# Tuning a nanobody against a Paenibacillus aspartyl protease

A leucine on one of the target's helices is the landmark of this site, touched by both CDR2 and CDR3 of the starting nanobody (VHH). The target is an aspartyl protease from Paenibacillus, possibly just one domain of it. All structures and binding outcomes here are computational predictions, not measurements.

Target sequence: MKIDYINGLLQTSITITYKGKSIVIDKLVIDTGASHSLLSADIVSLIDVFFENSDEIVNSYGIGGEESSYRKMFQRVQLGDFEILNFKLDIGALHEHLDIHGLIGLDLLIAANMIIDLNKLAIYPAIIN

Starting nanobody: ELQLVESGGGLVQAGGSLTVSCAASGRTISTYDMAWSRQAPGKERELVAGITRRGITAYADTVKGRFTISRDNAKNTLYLQMNSLKPEDTAMYYCAASEGSSLFEESGYAYWGQGTQVTVSG

Predicted starting complex, target first:
């Protein structure tokens, strides 16, 4: 899939499905320095994703430093042609001035076997084996 | 005052496609979150697709991959492109607008059109 180079950041989108509702989330920064992906709490609330007392609370590091987040199971996460079922992603607040909706970290990139092609401005799965 | 008028409904065979439109007047839609809801005979109204003022889209699973919501702020119009139509999609389709809330909470939508009928035979 194509990726955008905006304001010095590689950006793309994913589609997530939660309890029978799907949302396309754009302005996700590809961040190989982040161990875990992080989605904006404000954005996922559009399909009724909210913190619940049973949710795991986690700390994560990346753009903007350390922050606390919670982890949610999604029925489906789609990145380009890659789709993974029953995948956990971290949800948290983002600084309003960043004008981004989250980060795509190594958890999702490795799970999807992604190659980041800076010449084509694209991401696509590696051929394994 | 924002007024919404749907059009483009009709009879279509199962597996077919149809686009419905929602023309807005009185105000621009640029500051509104918008949605399509539907009501089949004898059933409750259900939201099927939503789009924020900034273009973020969300869908109920029952229509995901078949329906596409879009907006054209310059034409002050909301669209729903419906592909791979099923008899279960037969309903009155309503355009709705909100100044902000969850895309899938009907009580958050203050402005509603009168609806356009979509009938899927087959």

Numbering runs sequentially along each chain, without an antibody scheme. That leucine is target Leu46, and near it lies a strand, including Lys21 to Val24, that pairs with the CDR2 backbone. Substitutions are always in the nanobody, and each variant is compared with its parent, the best design so far.

## CDR2 along the target strand

The first variant is T57D/Y59R. In the parent, Thr57 and Y59's counterpart Tyr59 make backbone-to-backbone hydrogen bonds with target Val24 and Ser22, respectively. The pair is expected to reduce affinity sharply, and the nanobody can no longer be placed reliably. Both new residues could in principle make the same backbone bonds, so the trouble may be charged side chains beside a partly hydrophobic strand.

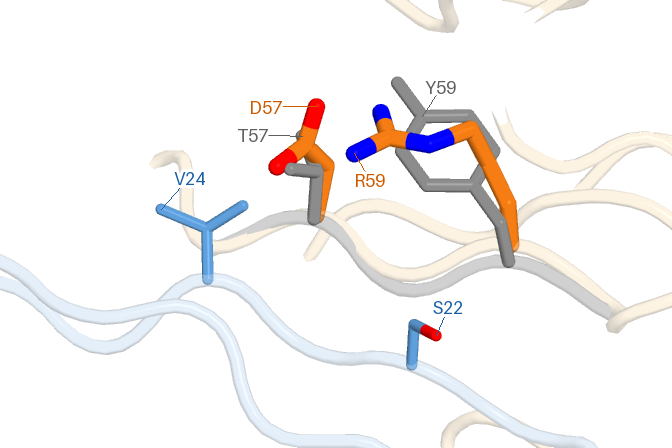
T57D/Y59R laid onto the parent's pose near target Ser22 and Val24, with old side chains gray, new ones orange and target residues blue. Throughout, dashed lines are the polar contacts of just the one model drawn; a bond that most other predictions lack is treated as absent in the text.

T57H/S102D changes Thr57 again, along with CDR3 Ser102, which hydrogen-bonds to target Asp48. A large loss of affinity is expected, with no dependable binding geometry. Putting one carboxylate next to another is a plausible cause, but the histidine could contribute too.

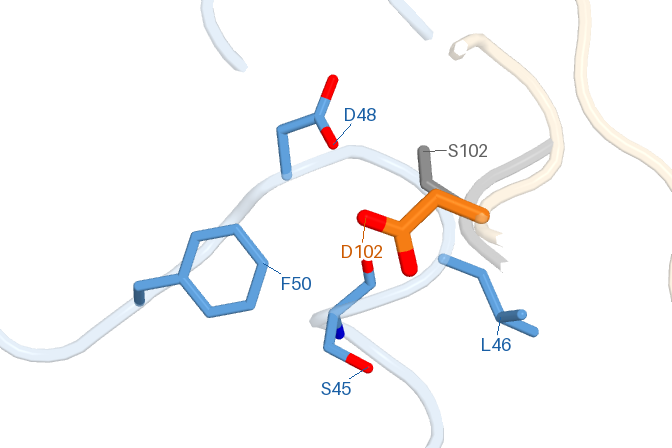
S102D overlaid on the parent's pose, with target Ser45, Leu46, Asp48 and Phe50.

A58L replaces the alanine whose methyl group rests against target Ile23. This is expected to reduce affinity greatly, and no trustworthy complex emerges. Leucine suits the hydrophobic neighborhood chemically, so I suspect there is too little room between the paired strands and the helix.

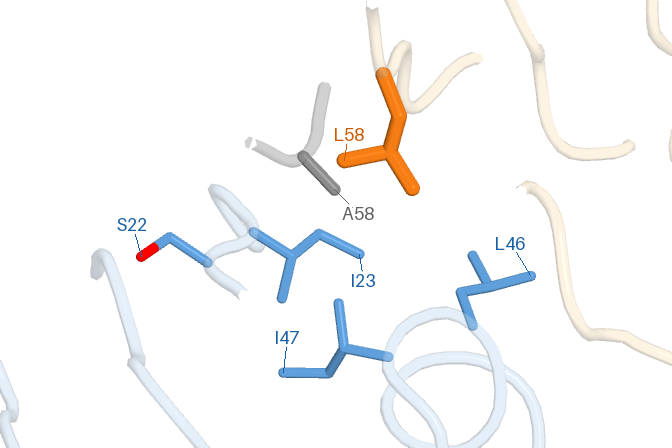
A58L beside target Ser22, Ile23, Leu46 and Ile47.

A58R puts a long, charged side chain at the same contact with target Ile23. Expected affinity again falls steeply, and the binding mode is unresolved. Since both a greasy and a charged replacement fare badly, size is the simplest shared explanation.

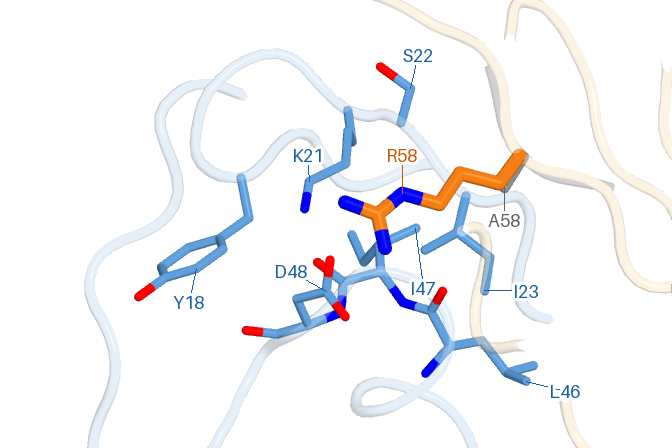
A58R on the parent's pose, among target residues including Tyr18, Lys21, Ile23 and Ile47.

## The CDRs around the rim

T31A/S102G combines a substitution at CDR1 Thr31, which has no lasting target contact, with removal of the serine hydroxyl that bonds to target Asp48. Affinity is expected to stay about the same, and neither substitution is kept. Ala31 remains out of contact, while Gly102 only grazes target Leu46. The serine's hydrogen bond therefore looks dispensable, unless the two substitutions offset each other.

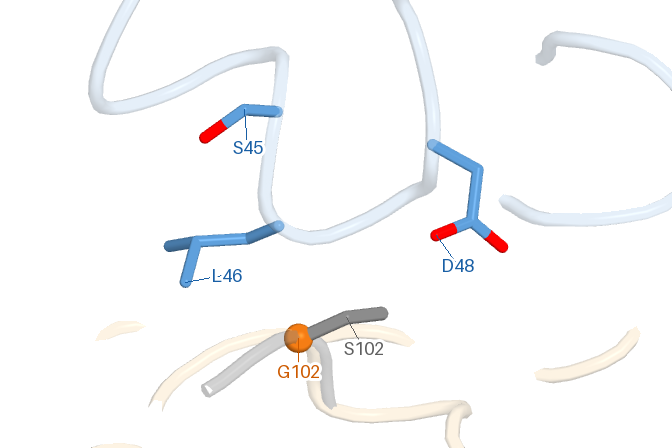
S102G near target Ser45, Leu46 and Asp48.

R54G/S98G removes the side chains of CDR2 Arg54 and CDR3 Ser98, neither of which consistently touches the target. This variant is expected to enhance affinity and becomes the parent, so both glycines carry forward. They make no steady contacts either, which leaves the gain unexplained by contacts. Glycine might let a loop settle more comfortably, but neither substitution can be credited alone.

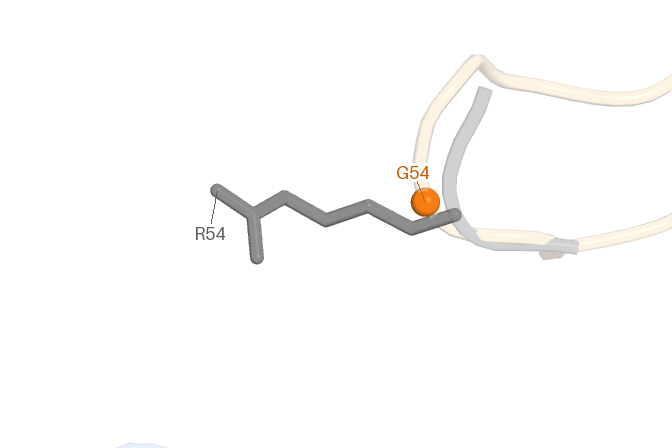
R54G, with no target residue near enough to draw.

## CDR3 against the helix

In Y59R/F104H, the residues replaced are Tyr59, backbone-paired with target Ser22, and Phe104, which lies against target Lys21 and Ile47. Together the substitutions are expected to reduce affinity severely, leaving no well-defined complex. Both trade a large aromatic for something more polar, which may cost hydrophobic burial. Y59R has now appeared in two poor variants, though never by itself.

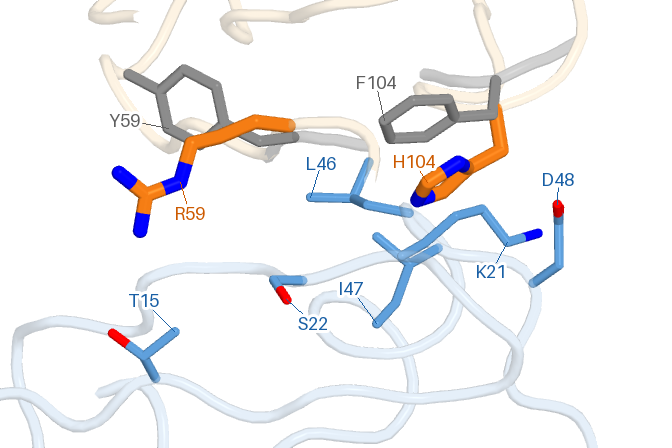
Y59R/F104H superimposed on the parent's pose, with target Thr15, Lys21, Ser22, Leu46, Ile47 and Asp48.

L103W alters a residue that holds target Leu46 in two ways, by packing and by a hydrogen bond between backbones. The prediction is a major reduction in affinity, with the nanobody's placement uncertain. An indole may be too bulky to fit while the backbones stay within bonding distance.

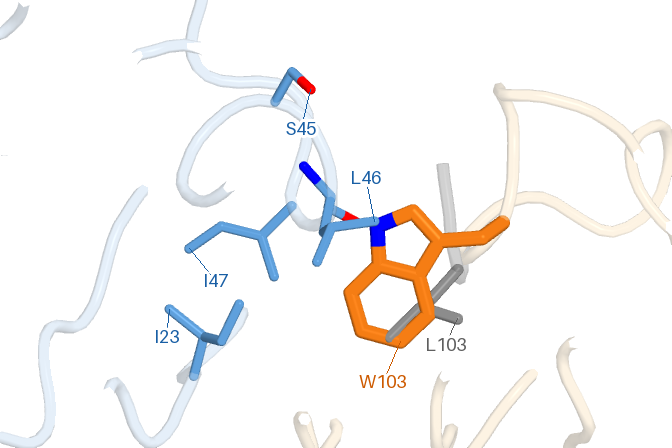
L103W set on the parent's pose beside target Ile23, Ser45, Leu46 and Ile47.

F104L changes only the ring that spans target Lys21 and Ile47. It is expected to reduce affinity substantially. Leu104 still meets Lys21 but no longer reaches Ile47, and framework Asp61 loses its hydrogen bond to target Ser22. Hydrophobicity alone seems insufficient here: the ring's length and flat face probably let it bridge strand and helix.

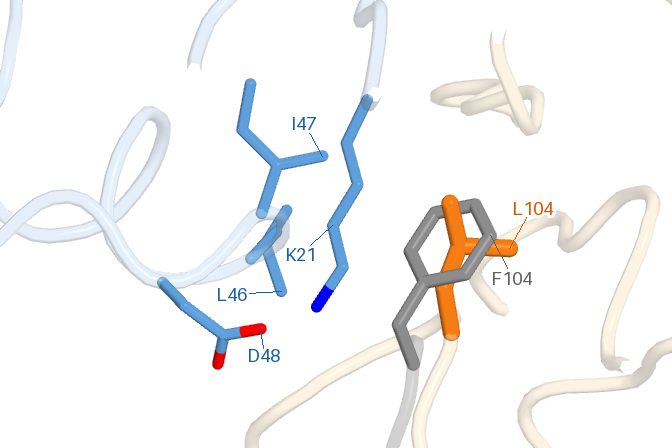
F104L with target Lys21, Leu46, Ile47 and Asp48.

## Where CDR2 meets target Leu46

T52V swaps a hydroxyl for a methyl on Thr52, which sits against target Leu46. Expected affinity drops a long way. Val52 still touches Leu46, but nanobody Ile56 and Leu103 both lose their packing against it. Valine is nearly the same shape as threonine, which suggests that the hydroxyl helps arrange the surrounding loops.

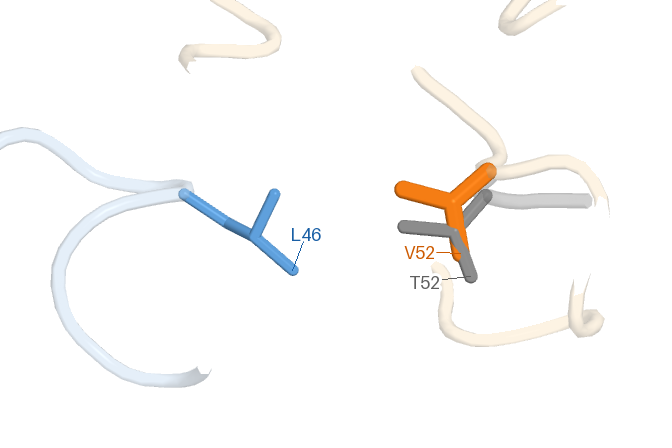
T52V next to target Leu46.

T52I places a larger hydrophobe at that same threonine contact. This too is expected to reduce affinity greatly. Ile52 reaches target Leu46, while Ile56 loses contact with it. As with valine, a nonpolar residue here appears to disturb its neighbors.

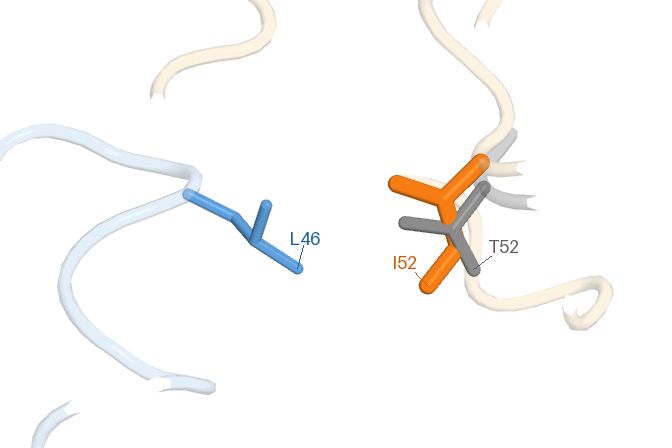
T52I and target Leu46.

T52D instead exchanges the threonine beside target Leu46 for a short acidic residue. Reduced affinity is expected, though less drastically than with valine or isoleucine. Asp52 keeps the Leu46 contact, so the contacts do not explain the loss. All three results would fit a position that prefers a small, polar, uncharged residue.

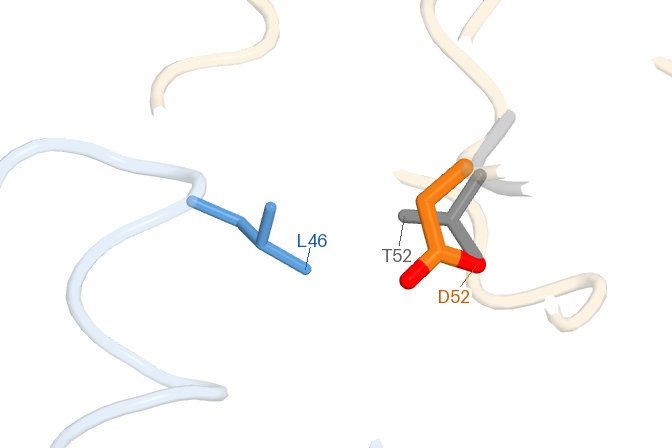
T52D facing target Leu46.

## Across the strand and helix

A58K/Y59E introduces opposite charges where Ala58 touches target Ile23 and Tyr59 pairs with target Ser22. The variant is expected to reduce affinity heavily and yields no reliable binding arrangement. Lysine fits the pattern of larger residues faring badly at position 58, although the glutamate's share is unknown.

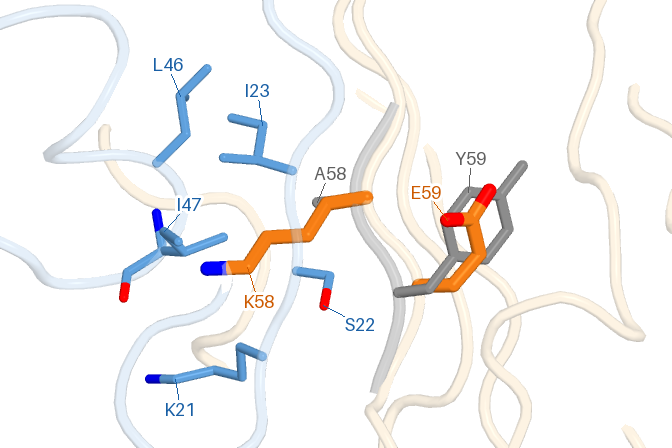
A58K/Y59E laid over the parent's pose, with target Lys21, Ser22, Ile23, Leu46 and Ile47.

S102Y/L103M replaces the serine bonded to target Asp48 and the leucine that holds target Leu46. Much lower affinity is predicted, and the complex is too uncertain to read contacts from. Tyrosine may crowd the end of the helix, or flexible methionine may pack less snugly than leucine.

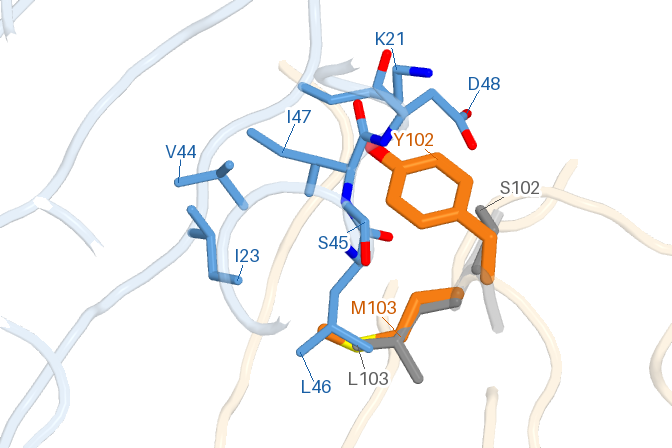
S102Y/L103M on the parent's pose, near target Lys21, Ile23 and Val44 through Asp48.

I56G/S101Y involves both loops. In the current parent, Ile56 contacts target Ile23, Ile43, Leu46 and His101, while nanobody Ser101 just brushes target Ser45 and Leu46. The combination is expected to reduce affinity sharply, with no convincing placement of the nanobody. Stripping away such a well-connected hydrophobe is a likely cause, but the added tyrosine cannot be excluded.

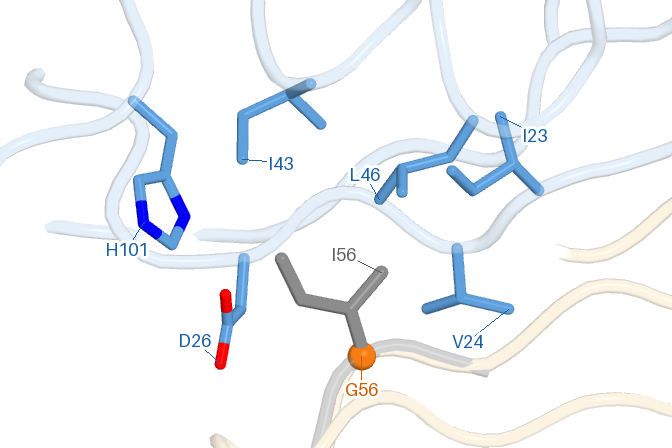
I56G overlaid on the parent's pose, with target Ile23, Val24, Asp26, Ile43, Leu46 and His101.

Y59W enlarges the aromatic residue whose only steady contact is its backbone bond to target Ser22. The substitution is expected to enhance affinity greatly, and it is kept. Trp59 preserves that bond and adds packing against target Thr15, Ser22 and Val24. Meanwhile, Ser22 loses its hydrogen bond with nanobody Asp61 and its packing with nanobody Lys64. The broad indole presumably covers enough of the sheet to outweigh both losses.

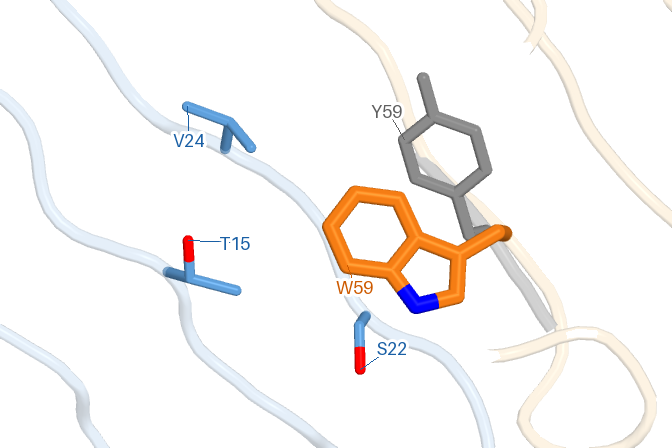
Y59W with target Thr15, Ser22 and Val24.

## The interface as a whole

The best design is R54G/Y59W/S98G. It has a confidently modelled interface and is expected to have much higher affinity than the starting nanobody.

Final sequence: ELQLVESGGGLVQAGGSLTVSCAASGRTISTYDMAWSRQAPGKERELVAGITRGGITAWADTVKGRFTISRDNAKNTLYLQMNSLKPEDTAMYYCAAGEGSSLFEESGYAYWGQGTQVTVSG

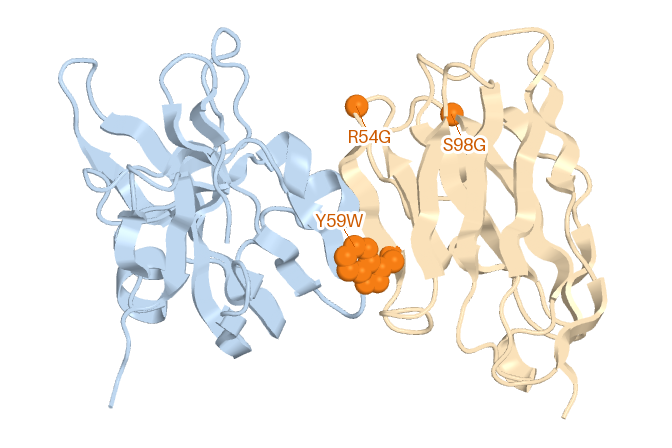
The final complex, with the target pale blue, the nanobody pale orange and side chains that differ from the start as orange spheres.

The predictions favor a binder that pairs with the target strand while enclosing Leu46. Nanobody positions 57, 59 and 61 supply backbone hydrogen bonds to target Val24, Ser22 and Gly20. Along that stretch, the preferred side chains are a tiny alanine at 58, facing target Ile23, and a broad tryptophan at 59, lying across the sheet.

Around the helix, they favor a small, neutral, polar threonine at 52, branched hydrophobes at 56 and 103, and a phenylalanine at 104 that reaches both target Lys21 and Ile47. The evidence for position 56 rests on its contacts and one double substitution. Glycines at 54 and 98 are favored as a pair, while the Ser102 hydrogen bond appears optional.

The predictions argue against extra bulk at 58 or 103, nonpolar or acidic replacements at 52, and loss of the phenyl ring at 104. Charges at 57 or 59, and acidic or bulky residues at 102, also look risky, though they appear only in combination with other substitutions.